# Reading a minibinder interface on a DUF6265 protein

A tryptophan on a β-strand is the landmark of this site, its broad indole ring lying near a methionine, an isoleucine and a tyrosine. The target is a DUF6265 domain-containing protein from Sphingomonadales, and the binder is an 84-residue minibinder.

Target sequence: MRRFLVAAAALASAPAAAADFAWMSGCWQQTREDRWTEECWTVPRAGQLMGSGRSGDASGVRSFEFMRIAPGEDGVPVFWGAPGGSPAVPFRQVSTGAREVVFENPVHDFPTRVRYWRDGETLNAEISGREGTKSMSWRFVRM

Starting binder: MLTEEERRRKERKERRREFMRQLEELAKDNPEIRKFIEDHPDMLDDFVDDDDDPIFSMSDMAAMMQHFSKNLDDDEVDDFLDLF

A model of the two together, with the target as the first chain:
């Protein structure tokens, strides 16, 4: 009996360049008077971005975070957040668009959801709990 | 004489101070709340001492929300989120 290898080419649109997250690259800040918070992201290389967050005031830096976005073992992007150098918490991509991405970790206490998107020239971020409750958002401008 | 926006900011500042007093009272009988206050003195000082609404990083807000969602009821957490 001959085996037929049926190669069905799926005519799915390739993911937009958003899958590499180049639209997040750069340094971004939100300020009010003397107070500031910022995030910096490297350009992507093989789907990996290194990130840092800092906040403070006119007298100095008060807190920091390290972050990373990289493909998981199955190729799906994972966001890692490590506040103050604490052990990193992973959030797996659950949706993406041209300049938008949502990451989730449903077993984390809070947040369970991290979202980034561009709106015009801004970078926006949101953290939330289950079902999108208890949300807080930031609107960053490029530094 | 205060404008309408200045009045609202003053009211939010007073509510932030009241929230902090309530949190300190809960800390007397809740070791997790007490540890959170002890671990974040600069952040909580900024929360109550700022004349304008405070700005915190995503990680600082996540830390606060993680502790408050575990240790406060839903109405208290919603009240906290309204203070920004």

All structures and effects on binding described here come from a prediction model, not from experiments. Each mutant is made from the template, meaning the best design so far, and is compared with it.

The tryptophan is target W138, and binder helix 4 rests M58 and M61 against it. The loop before that helix runs along target R32, E33 and R35, while helix 5 and the binder's tail lie by target K134 and M136.

## The binder's tail and target M136

The mutation F84Q ranks lower than the template. Binder F84, the last residue of the chain, lays its ring against target M136, whereas glutamine finds no lasting partner. Binder L81 picks up a contact with M136, but this apparently cannot replace the ring. A polar amide is probably a poor cover for a greasy methionine.

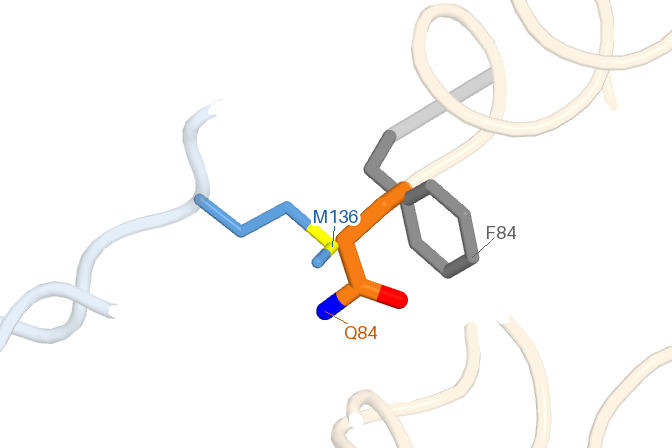
F84Q beside target M136, with the old side chain gray, the new one orange and the target's residues blue. Throughout, dashed lines are the polar contacts of just the one model drawn; the text goes by what most predictions agree on, which may be fewer bonds.

With L81F, predicted affinity falls. In helix 5, leucine touches target K134, and phenylalanine extends that contact to S135 and M136, while binder M61 now reaches target I127. These added contacts do not explain the loss, a reminder that touching more of the target need not mean fitting it better.

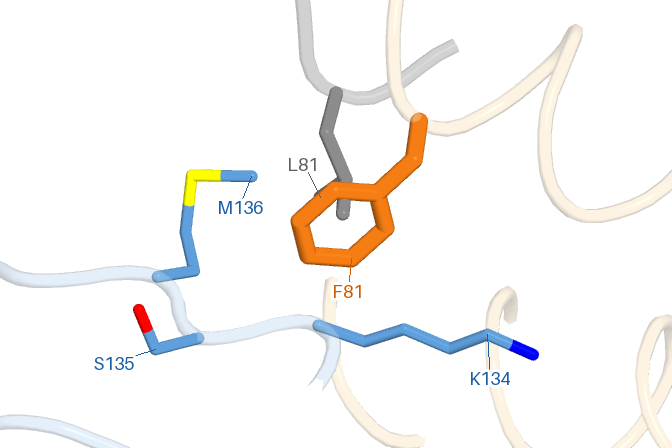
L81F with target K134, S135 and M136.

## The R32 strand and the nearby serines

D53E is predicted to diminish binding sharply. In the binder's loop, D53 makes a backbone hydrogen bond to target R32, but with glutamate the model cannot place the binder reliably. The charge is the same and the side chain just one methylene longer, which suggests that space or local backbone shape matters here.

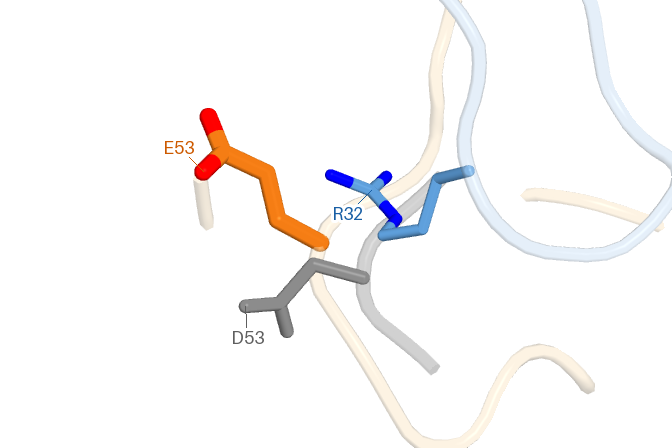
D53E next to target R32.

The double mutant D53N and F56N is far less likely to bind, by the model. Both loop residues make backbone hydrogen bonds in the template, D53 to target R32 and F56 to target W138, and the mutant has no dependable pose. Asparagine can make such bonds too, so losing the charge or the ring may unsettle the loop. The two effects cannot be separated.

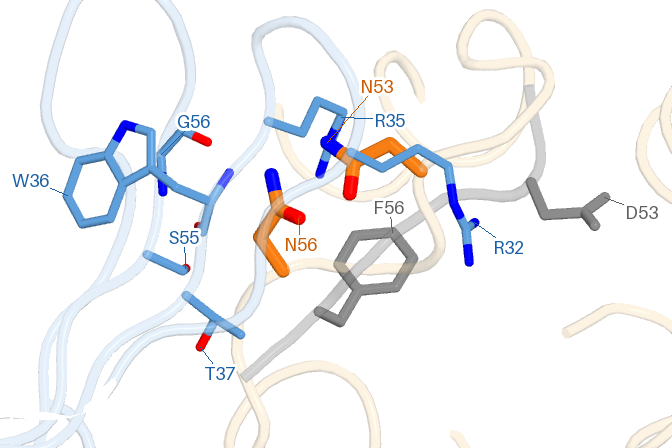
D53N and F56N laid onto the template's pose, near target R32, R35, W36 and T37.

Pairing D50S with D53A raises predicted affinity, and this mutant becomes the template. Binder S50 gives up the aspartate's salt bridge to target R35 and only grazes E33, while A53 keeps the backbone bond to R32. Binder D51 gains a backbone bond to E33, despite their like charges, and D42 takes over from D46 in the salt bridge to target R62. A less bulky, less acidic loop may settle more easily along the strand, though neither mutation can be credited alone.

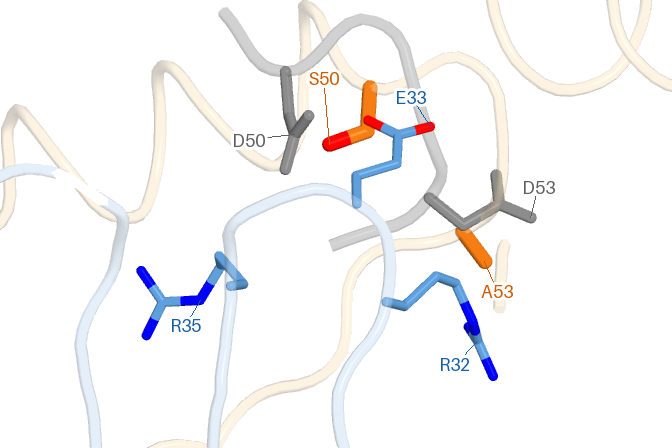
D50S and D53A with target R32, E33 and R35.

D60N ranks far lower. In helix 4, binder D60 hydrogen bonds to target S55 and S63, and with asparagine the binder's placement becomes uncertain. The two side chains are nearly the same size, so chemistry is the likely cause. A carboxylate accepts hydrogen bonds strongly through both oxygens, while an amide is uncharged and replaces one of them with a donor.

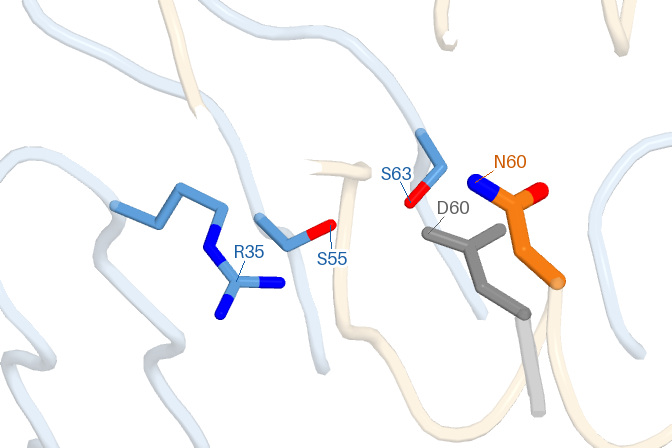
D60N with target R35, S55 and S63.

Combining I55W, M61L and D78W gives what is expected to be a much weaker binder. In the template, binder I55 nestles among target Q30, T31, R32 and T37, with a backbone bond to R35. Binder M61 covers target M136 and W138, and D78 forms a salt bridge with K134. No trustworthy pose survives the changes. An indole could well be too large for the isoleucine's niche, but any of the mutations may contribute.

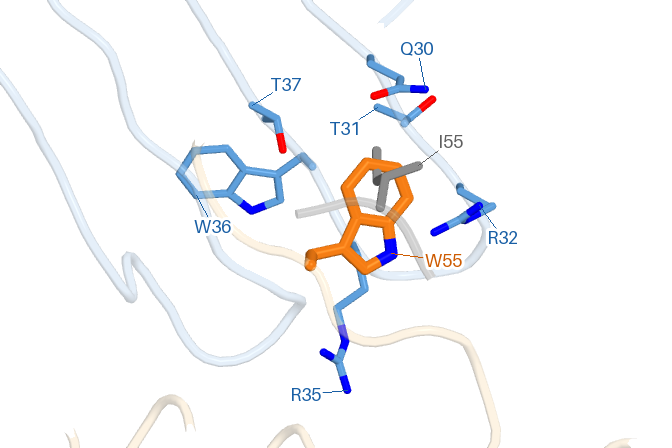
I55W among target Q30, T31, R32, R35, W36 and T37.

## Target F110, K134 and the loop leading into helix 4

M65I is predicted to boost binding and is carried into the template. Isoleucine touches the same target residues as methionine, F110 and K134, but its surroundings shift. Binder A62 now meets F110, Q66 trades a hydrogen bond to the F110 backbone for contact with D109, and S69 hydrogen bonds to K134. The D78 salt bridge and the packing of binder S59 against target E65 are lost. A compact, stiffer side chain plausibly seats helix 4 better against the aromatic ring.

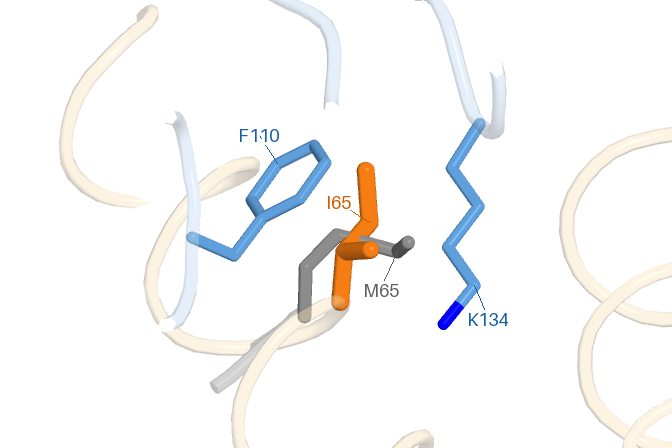
M65I with target F110 and K134.

Under A53V, F56L and I65L together, predicted affinity falls steeply. Binder V53 loses the backbone bond to target R32, L56 keeps its bond to W138 but no longer leans on R35, and L65 touches only F110. Backbone bonds from binder D51 and D52 to E33, and from I55 to R35, also vanish. New contacts, including a salt bridge from D52 to R32, evidently do not compensate. The loop seems to slip out of register with the strand, though no single mutation can be blamed.

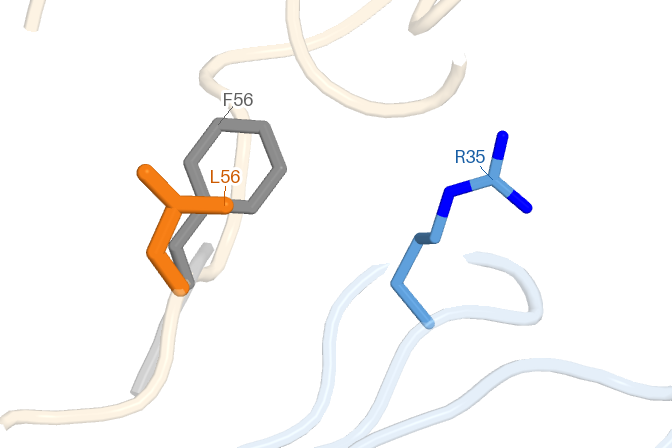
F56L beside target R35.

The mutant carrying P54M, I65V and S69A ranks far lower. Binder M54 lies against target R35, which proline only brushed, but D46 loses its packing there and D51 its backbone bond to E33. In helix 4, V65 keeps F110 without reaching K134, and A69 has no hydroxyl to bond with that lysine. Removing the proline may loosen the loop while the smaller side chains weaken the helix's hold, and these effects remain entangled.

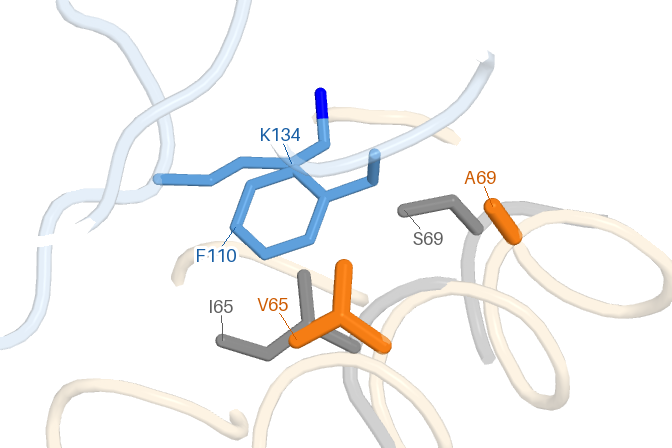
I65V and S69A with target F110 and K134.

D52G with I55L is much less likely to bind, by the model. Binder D52 rests on target R32 and makes a backbone bond to E33, while I55 fills the niche by Q30 and T37. The mutant cannot be placed with confidence. Glycine makes a loop floppier, and leucine branches farther from the backbone than isoleucine, so either might spoil the fit.

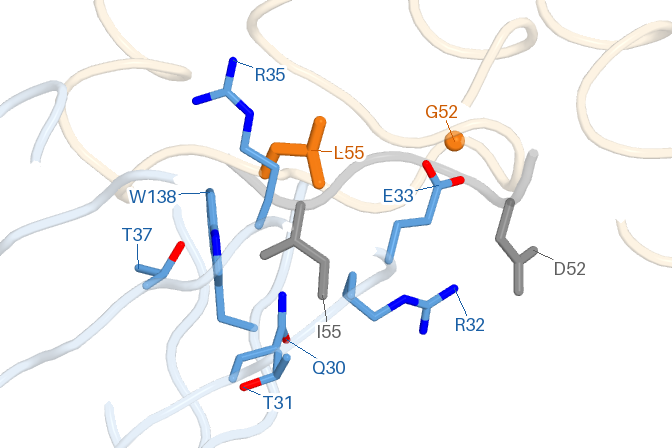
D52G and I55L along target Q30, T31, R32, E33, R35 and T37.

S69N leaves predicted affinity about the same, and the template is retained. Asparagine preserves the serine's hydrogen bond to target K134, so either polar group appears to serve. Binder A62 loses touch with F110, I65 with K134, and K70 its salt bridge to D109, all at little apparent net cost.

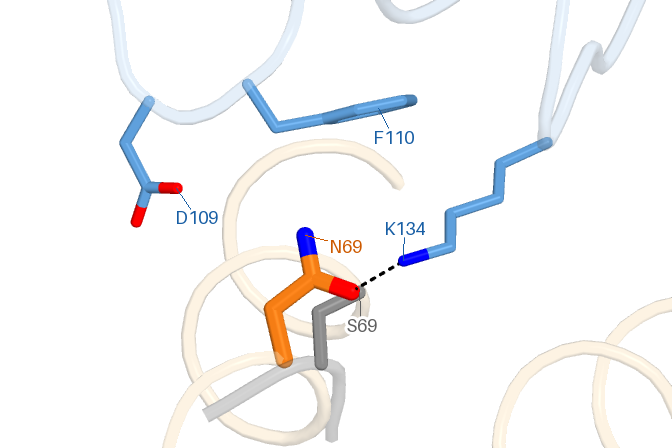
S69N with target D109, F110 and K134.

Together, D46S, I65L and S69T are predicted to diminish binding. In helix 3, binder S46 replaces a salt bridge to target R35 with a hydrogen bond. L65 again touches only F110, T69 adds packing and a backbone bond to K134, and the K70 salt bridge goes. The lost charge at position 46 is a reasonable suspect, but this mutant does not isolate it.

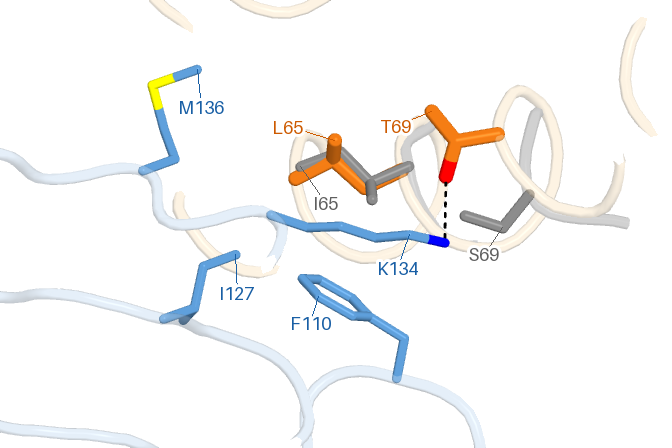
I65L and S69T with target F110, I127, K134 and M136.

## Target R35 and the hydrophobic surface around W138

D46I alone is expected to be a weaker binder. Isoleucine still lies against target R35 but cannot form a salt bridge with it. Aspartate has the drawback of sitting near the like charge of target D57, yet its attraction to the arginine seems to outweigh that. This reading also fits the mutant containing D46S.

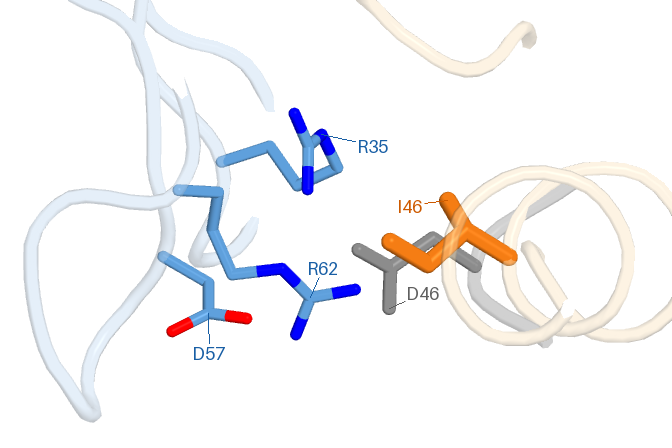
D46I with target R35, D57 and R62.

The combination of D52E, S69N and L81V ranks higher and becomes the template. Binder E52 keeps the contact with target R32 and the backbone bond to E33. N69 now hydrogen bonds to both D109 and K134, as suits an amide that can donate and accept, and V81 touches M136 as well as K134. Binder Q66 returns to bonding with the F110 backbone in place of touching D109, while the I65 contact with K134 and the K70 salt bridge disappear. Since S69N alone made little difference, the gain probably needs at least one of the other mutations.

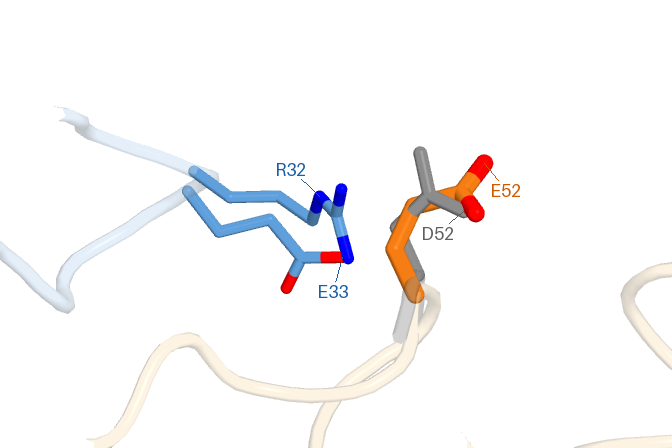
D52E with target R32 and E33.

With M61F and H67V, predicted affinity drops sharply. Binder M61 lies across target M136 and W138, whereas H67 has no lasting target contact, and the mutant yields no reliable pose. A rigid ring may not fit where flexible methionine does, although valine, a poor helix former, could also disturb helix 4.

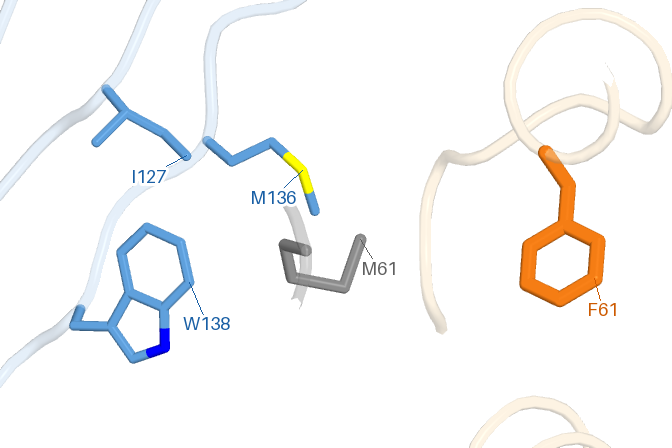
M61F laid onto the template's pose, with target I127, M136 and W138.

D46I paired with M61F ranks far lower. The mutations remove the carboxylate that faces target R35 and the methionine that covers M136 and W138, and the binder's position is again uncertain. D46I alone cost less on the previous template, and M61F appears in both of these large losses. That points toward the phenylalanine, although it is never tested by itself.

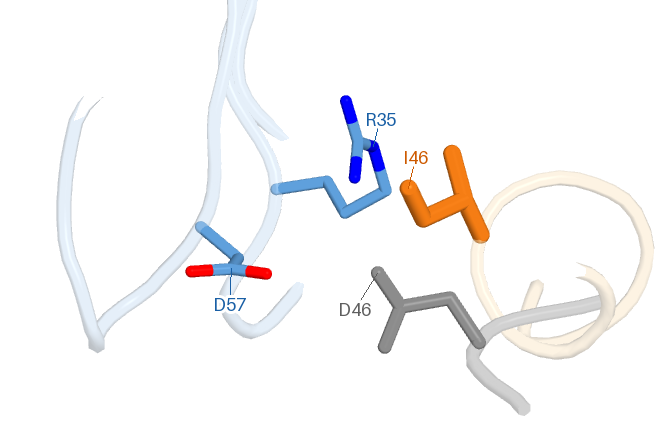
D46I laid onto the template's pose, with target R35 and D57.

## What this target wants

The best design carries D50S, D52E, D53A, M65I, S69N and L81V. It ranks far higher than the starting binder, and its predicted interface is confident.

Final binder: MLTEEERRRKERKERRREFMRQLEELAKDNPEIRKFIEDHPDMLDDFVDSDEAPIFSMSDMAAMIQHFNKNLDDDEVDDFVDLF

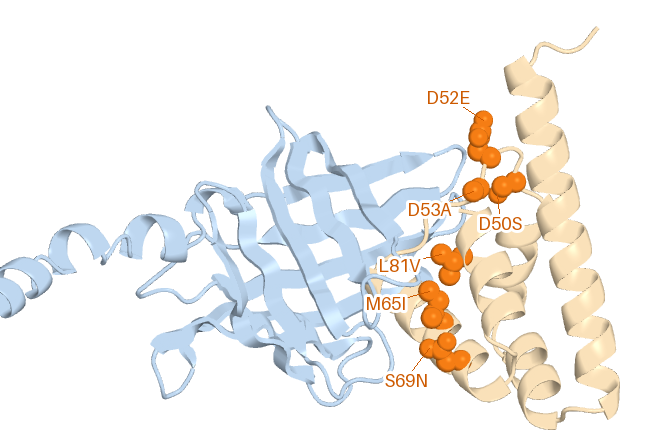
The final complex, with the target pale blue, the binder pale orange and the side chains that differ from the start as orange spheres.

The predictions favor a binder loop that holds its backbone against target R32, E33 and R35, with a small residue such as alanine at position 53. They support keeping binder P54, I55 and F56, although these are changed only in combinations. They also favor carboxylates at binder position 60, facing target S55 and S63, and at 46, facing R35. Binder D42 adds a salt bridge to target R62.

The modelled hydrophobic core places binder M58 and M61 over target W138, with I65 against F110 and F84 against M136. Beside target K134, position 69 suits a hydrogen-bonding serine or asparagine, and position 81 a modest aliphatic side chain.

By the model, the changes to avoid are neutralizing binder D46 or D60, lengthening position 53 to glutamate, and putting glutamine at 84 or phenylalanine at 81. Aromatic rings at 55 and 61 are also suspect. Throughout, the predictions favor a close fit of shape and charge over added bulk.